# A nanobody against a Burkholderiales dioxygenase ferredoxin

A phenylalanine on one of the target's strands marks this site, with several nanobody side chains gathered around its ring. The target is the ferredoxin subunit of 3-phenylpropionate/trans-cinnamate dioxygenase from Burkholderiales.

Target sequence: MREVAIGAADSLEEGQRKLAFVDGRSVVVFNVAGQLRAIENSCPHNGASLANGRLDGSVLTCPAHGLRFDLRTGRMPGAGALCLSVLPVRIVEGQLMIALDTA

Starting nanobody: EVQLVESGGGLVQPGGSLRLSCAASGFTFSRYSMSWVRQAPGKGLEWIGRIFTGGGTQYNPSLQSLVTISRDNSKNTLYLQMNSLRAEDTATYYCARLEGKEIVIDYWGQGTTVTVSS

Predicted starting complex, target first:
Amino acid sequence: MREVAIGAADSLEEGQRKLAFVDGRSVVVFNVAGQLRAIENSCPHNGASLANGRLDGSVLTCPAHGLRFDLRTGRMPGAGALCLSVLPVRIVEGQLMIALDTA
Amino acid sequence: EVQLVESGGGLVQPGGSLRLSCAASGFTFSRYSMSWVRQAPGKGLEWIGRIFTGGGTQYNPSLQSLVTISRDNSKNTLYLQMNSLRAEDTATYYCARLEGKEIVIDYWGQGTTVTVSS
Repeated sequence: MREVAIGAADSLEEGQRKLAFVDGRSVVVFNVAGQLRAIENSCPHNGASLANGRLDGSVLTCPAHGLRFDLRTGRMPGAGALCLSVLPVRIVEGQLMIALDTA
Repeated sequence: EVQLVESGGGLVQPGGSLRLSCAASGFTFSRYSMSWVRQAPGKGLEWIGRIFTGGGTQYNPSLQSLVTISRDNSKNTLYLQMNSLRAEDTATYYCARLEGKEIVIDYWGQGTTVTVSS
């Protein structure tokens, strides 16, 4: 497991999101009701960017085809089979760290 | 409030050139490195390059011969010059503000669409 620092944790206010390109991968971090949630920025349906998706509570809507994903679990509501790639997040000495499972 | 508004997109023929602009407001533009990214229809985001506060640039190696990023701090404007355009360059192009270790995008615009078609 490799961790990457992407900036001060308190700079990501509730309702905000940040995008980063790390090791050729696009990742996005959301602040959802004070909880930081990180995902790979690739819709599991077609690879489209999720960065501009509408966030309603914890549920992110992919802007390409309107698929919905709960950021708490990475799963679609109901019986949907598609899952986001959720990345572990922690705060170390005020820095937001994202865990990358590859490389 | 931070705003980035891209413009200059449109339809262009293969081999053509196009210059995109990004009007920045709500922050001290000269203090931030800036970036361009793009998204082809149905694809993920592709990083194009960045321009540092001092004017130095770094580009995606696969695009380096096709693009030039510049900035005018007196006008709070970021530019992307694209030459020798190909159909594969059809995408929505986004202006982005960098922060943190200059790899983190904290704000980006709504994008301007470039279509390369004969």

Numbering runs sequentially along each chain, without an antibody scheme. Every structure and outcome here is a computed prediction, not a laboratory measurement.

At the start, binder framework residues V37, L45 and W47 rest against that phenylalanine, F21, while W108 lies on target R17, L19, A51 and N52. The binder's CDR3 loop runs beside the strand carrying target K18 and L19. Each variant is built on the best design so far, the incumbent, and judged against it.

## 1. E99→G

Binder E99, in CDR3, forms a salt bridge with target K18. With E99→G in place, the binder is predicted to underperform the incumbent. No reliable bound structure emerges. Glycine cannot make the bridge, but it also loosens the backbone, and that flexibility may be the greater cost.

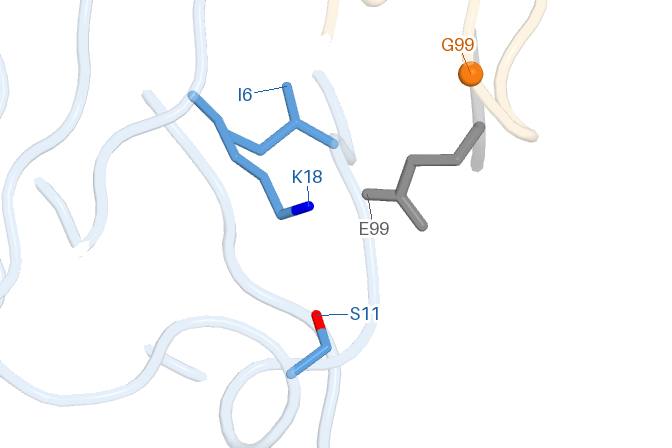
E99→G near target I6, S11 and K18, with the old side chain in gray, the new residue in orange and target residues in blue. Dashes in these pictures mark polar contacts in a single prediction; the description keeps to bonds found in a majority of the models.

## 2. Y107→N

Binder Y107, at the end of CDR3, hydrogen-bonds to target Q16. Were the binder to take on Y107→N, the expected result would be weaker binding. The variant's placement is uncertain. Asparagine can also form hydrogen bonds, but it may be too short to reach Q16.

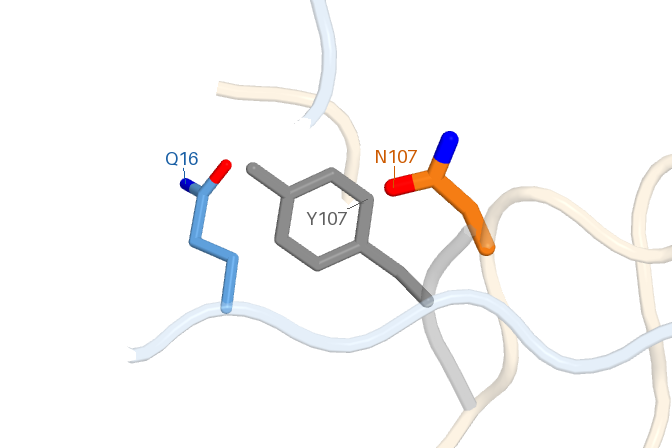
Y107→N beside target Q16.

## 3. K101→Y and I105→L

In CDR3, K101 only grazes target A5, while I105 makes a backbone hydrogen bond with target L19 and sits against L19 and F21. With K101→Y and I105→L together, affinity will probably decrease. There is no dependable structure to inspect, and neither mutation can be blamed alone. One possibility is that leucine, lacking isoleucine's β-branch, supports an extended backbone less well.

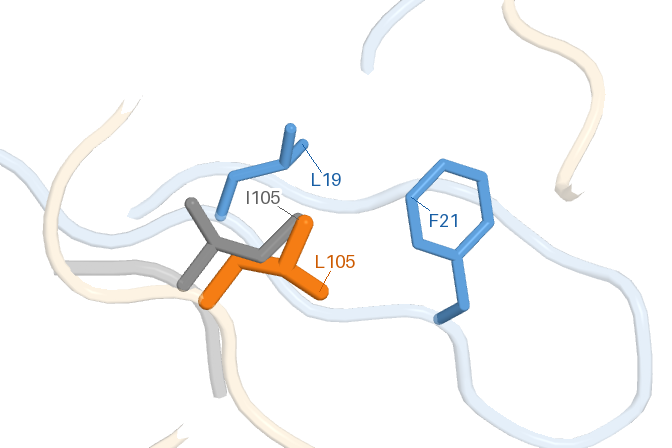
I105→L beside target L19 and F21.

## 4. L98→D and I103→V

Binder L98, at the base of CDR3, has no persistent target contact, and I103 brushes target L19, A20, F21 and V22. Computed for L98→D with I103→V: much tighter binding. This variant becomes the incumbent.

V103 now lies against F21 and hydrogen-bonds to it backbone to backbone. Binder E102 gains contact with target V4, while W108 stops packing against target N52. The smaller valine may let the loop settle along the target strand. D98 still makes no lasting contact but could affect loop shape, so the gain belongs to the pair.

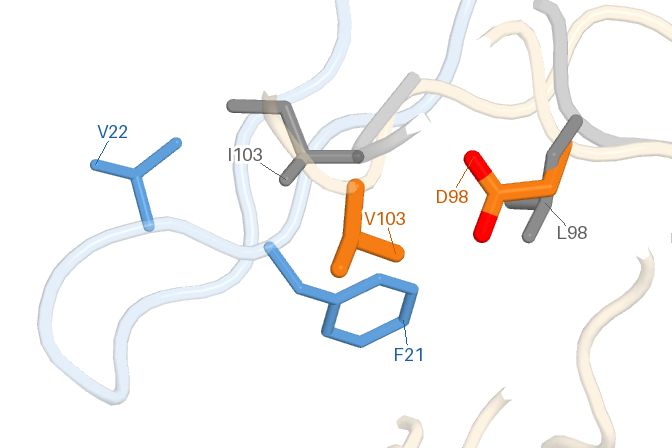
I103→V and L98→D, with target F21 and V22.

## 5. D106→Q

Binder D106, in CDR3, makes only glancing contact with target R17. With D106→Q in place, the binder is predicted to fall behind the incumbent.

Q106 hydrogen-bonds to target Q16 and the backbone of S11, and leans on K18. Binder G44 gains a backbone bond to target G47, but E99 loses its salt bridge to K18. Removing a negative charge beside R17 and K18 may cost more than the added contacts return.

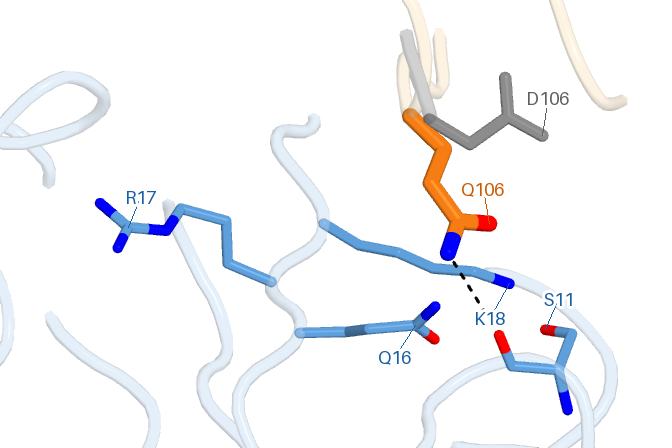
D106→Q among target S11, Q16, R17 and K18.

## 6. V103→Y

Binder V103 meets target F21 through both packing and a backbone hydrogen bond. Were the binder to take on V103→Y, the predicted result would be a large loss of binding. The complex cannot be modelled with confidence. A tyrosine ring is plausibly too bulky where the two backbones approach so closely.

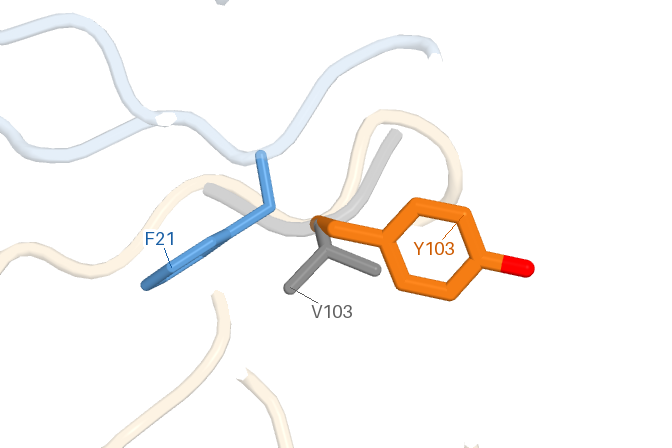
V103→Y beside target F21.

## 7. I105→W

Binder I105 bonds to the backbone of target L19 and touches both L19 and F21. In the event of I105→W, affinity will probably drop sharply. No trustworthy binding arrangement is found. Tryptophan keeps the position hydrophobic, but framework residues already crowd this patch and may leave no room for an indole.

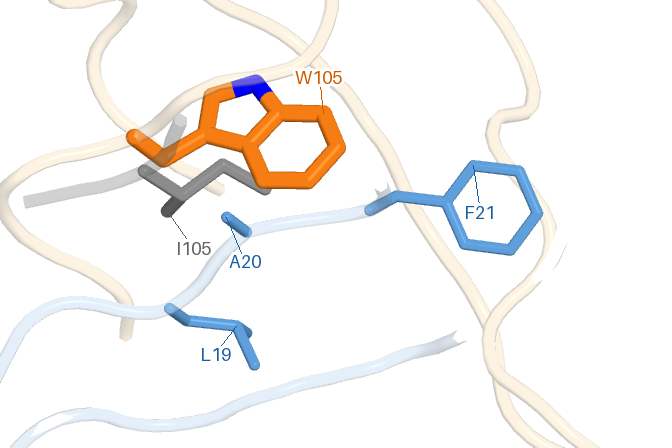
I105→W against target L19, A20 and F21.

## 8. I105→D

This mutation replaces the same isoleucine, on target L19 and F21, with a short acid. Computed for I105→D: far weaker binding. The new contacts are unresolved, but a carboxylate on this nonpolar patch would likely shed water without finding a compensating partner.

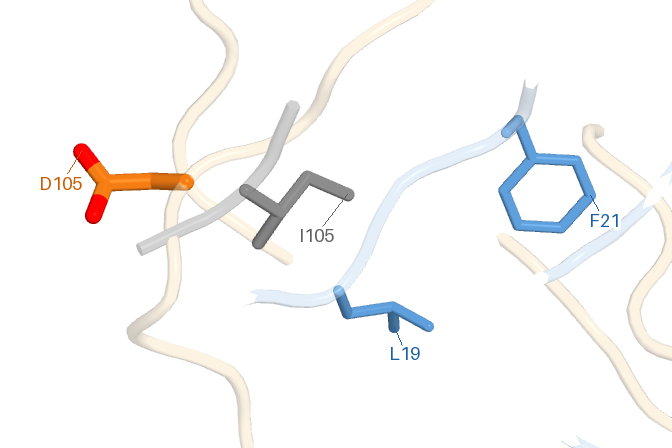
I105→D beside target L19 and F21.

## 9. E102→W

Binder E102, midway through CDR3, rests on target V4. With E102→W in place, the binder is predicted to fall far short of the incumbent. It adopts no convincing position on the target. The large, rigid ring system may not fit the surface around V4.

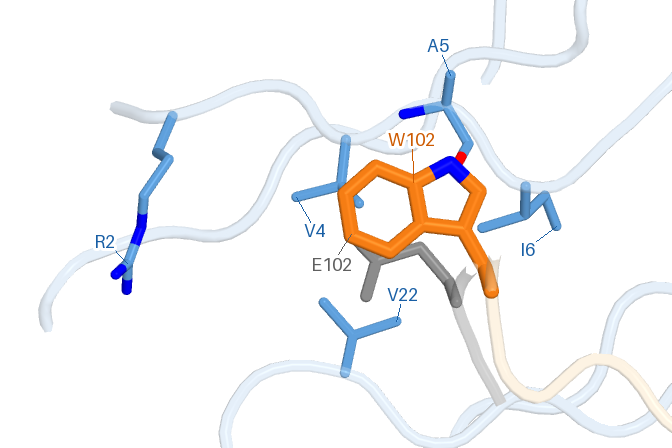
E102→W near target R2, V4, A5, I6 and V22.

## 10. E102→I

The glutamate on target V4 is here exchanged for an aliphatic residue. Were the binder to take on E102→I, the expected result would be improved binding, and the mutation is carried forward. I102 touches V4 just as its predecessor does. The gain probably reflects better chemistry at the same contact, with a modest nonpolar side chain meeting valine in place of a charged one.

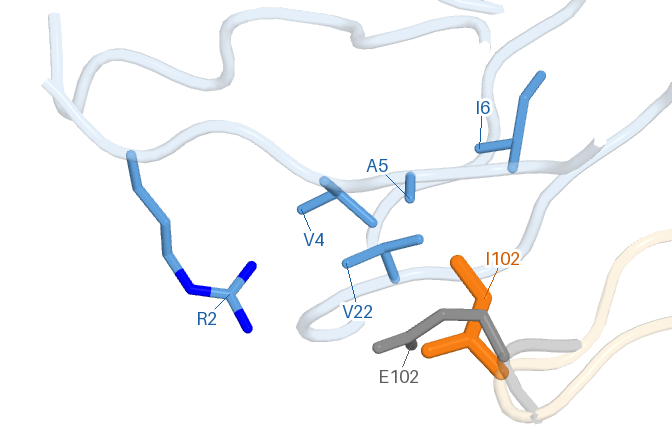
E102→I near target R2, V4, A5, I6 and V22.

## 11. I102→V and V103→I

Binder I102 sits on target V4, and V103 pairs with target F21. With I102→V and V103→I swapping their side chains, affinity will probably decrease. V102 contacts target I6 instead of V4, while I103 keeps the packing and backbone bond with F21. Either the shifted contact or the extra bulk at 103 could be responsible, and this variant alone cannot separate them.

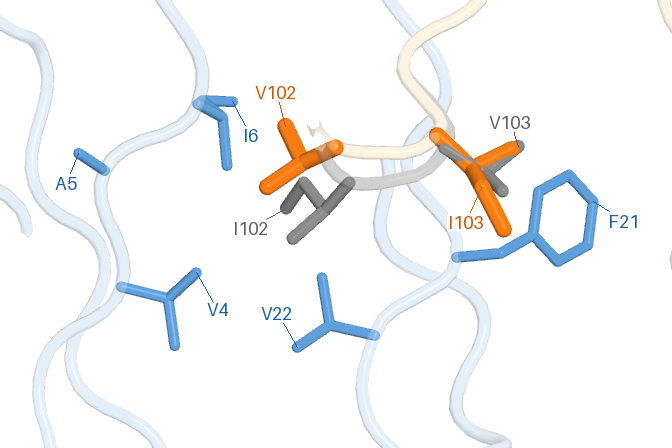
V103→I and I102→V, with target V4, A5, I6, F21 and V22.

## 12. E99→V

In the incumbent, binder E99 lies against target K18 and forms a salt bridge with it. Computed for E99→V: tighter binding. The variant takes over as incumbent.

V99 has no consistent target contact, so contacts do not explain the gain. Valine favors an extended backbone and may steady CDR3 where glycine loosens it. The salt bridge appears dispensable, as exposed ones often are.

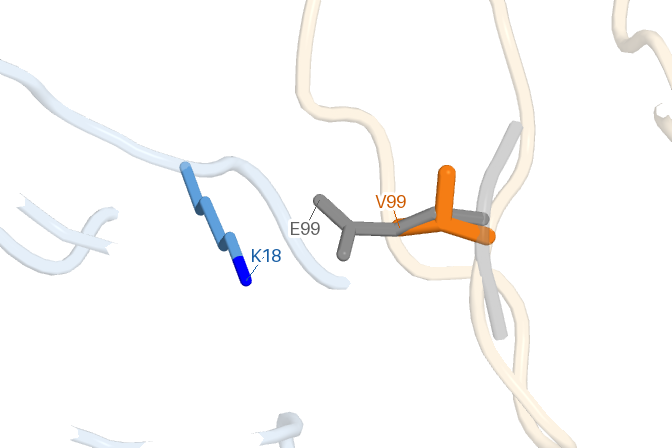
E99→V near target K18.

## 13. V104→F

Binder V104, in CDR3, contacts target I6. With V104→F in place, the binder is predicted to underperform the incumbent by a wide margin. F104 reaches target I6, G7, K18, L19 and A20, and binder I102 also picks up I6. The broader contact does not account for the loss, though wedging a ring between the target's strands may strain the neighboring backbone pairing.

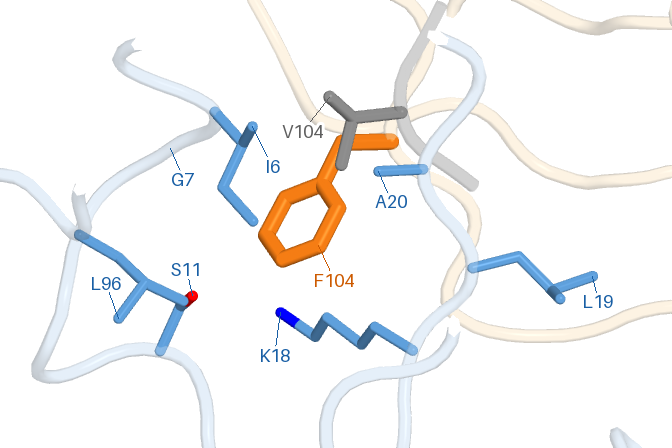
V104→F among target I6, G7, S11, K18, L19, A20 and L96.

## 14. D106→Y

Binder D106 now rests against target K18. Were the binder to take on D106→Y, the modelled result would be much weaker binding. The variant yields no reliable complex of its own. Tyrosine removes the negative charge beside a basic patch and adds bulk, and either could hurt.

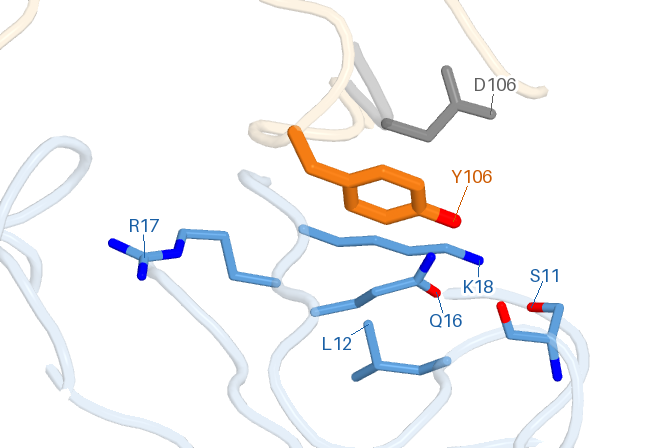
D106→Y laid onto the earlier design's pose, with target S11, L12, Q16, R17 and K18.

## 15. I102→V

Binder I102, on target V4, is shortened with no accompanying mutation. In the event of I102→V, affinity will probably stay about the same, and the incumbent keeps isoleucine. V102 touches target V4 and V22, so either small branched residue seems to serve. This points to V103→I as the likelier liability in variant 11, although position 99 differs between the two backgrounds.

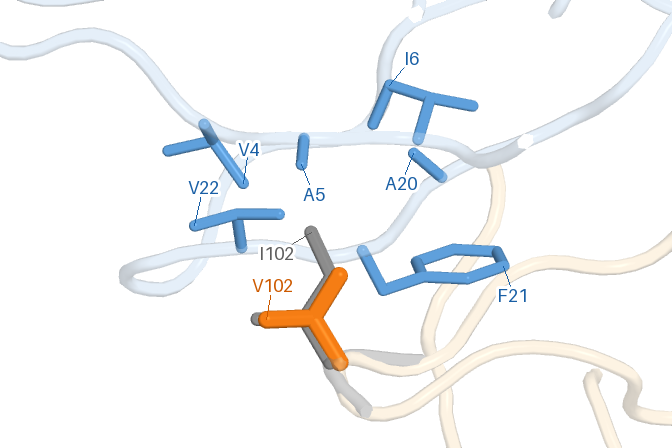
I102→V near target V4, A5, I6, A20, F21 and V22.

## 16. D106→T

The binder's aspartate against target K18 gives way to a neutral residue of similar size. Computed for D106→T: far weaker binding. The bound geometry is uncertain. Glutamine, tyrosine and threonine differ in shape yet all lose ground, which suggests that the charge matters, perhaps along with aspartate's influence on loop conformation.

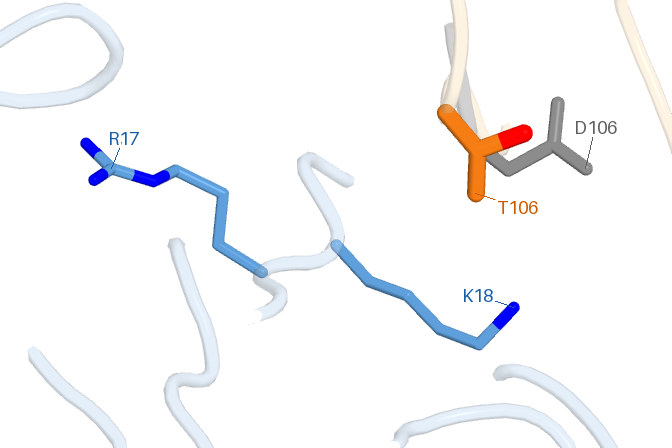
D106→T beside target R17 and K18.

## 17. I105→M

In this incumbent, binder I105 contacts target L19 and bonds to its backbone. With I105→M in place, the binder is predicted to trail the incumbent. M105 keeps both interactions and also reaches target F21, so no lost contact explains the result. Flexible methionine may hold the strand less firmly than β-branched isoleucine, a reading consistent with the other replacements here.

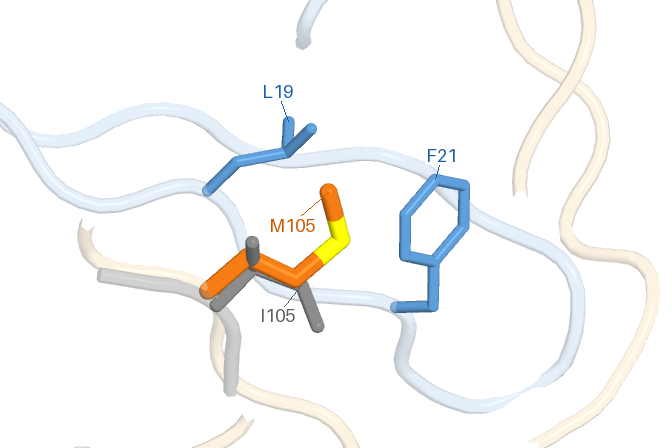
I105→M against target L19 and F21.

## 18. V103→L

Binder V103 lies on target F21 and shares a backbone hydrogen bond with it. Were the binder to take on V103→L, the expected result would be a steep loss of binding. L103 retains both interactions, leaving the cause unclear from contacts alone. Taken with tyrosine and isoleucine, it suggests a tight space suited to a short, β-branched side chain.

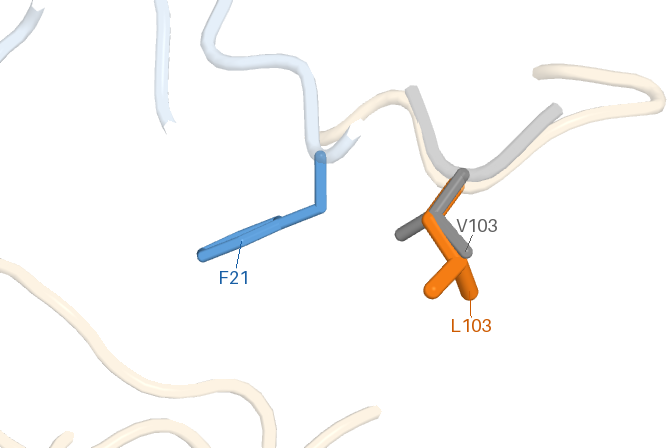
V103→L beside target F21.

## The resulting design and what the target wants

The best design overall is variant 12, which carries L98→D, E99→V, E102→I and I103→V. Its predicted binding is far better than that of the start, and its interface is modelled with moderate confidence.

Final sequence: EVQLVESGGGLVQPGGSLRLSCAASGFTFSRYSMSWVRQAPGKGLEWIGRIFTGGGTQYNPSLQSLVTISRDNSKNTLYLQMNSLRAEDTATYYCARDVGKIVVIDYWGQGTTVTVSS

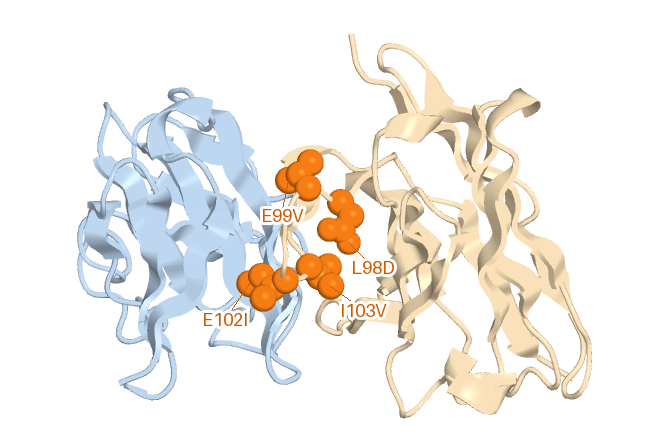
The whole final complex, with the target in pale blue, the binder in pale orange and the side chains that differ from the start as orange spheres.

The predictions favor a CDR3 that lies along the target strand, with backbone hydrogen bonds from binder V103 to target F21 and from binder I105 to target L19. This stretch does best with compact, β-branched, nonpolar side chains: isoleucine or valine at 102 against target V4, valine at 103, valine at 104 against target I6, and isoleucine at 105. Beside it, the predictions favor aspartate at 106 next to target K18, tyrosine over asparagine at 107, and valine over glutamate or glycine at 99. The separate contribution of binder D98 is unknown.

The framework supplies the rest of the modelled interface, though no variant tests it. Binder V37, L45 and W47 surround target F21, and the backbones of K43 and G44 bond to target S49 and G47, respectively. Binder W108 covers target R17, L19 and A51 and hydrogen-bonds to N52.

The predictions argue against aromatic residues from 102 through 106, side chains larger than valine at 103, an acid or a flexible chain at 105, and loss of the charge at 106. On this surface they reward a close fit along the strand more than a side chain that touches additional residues.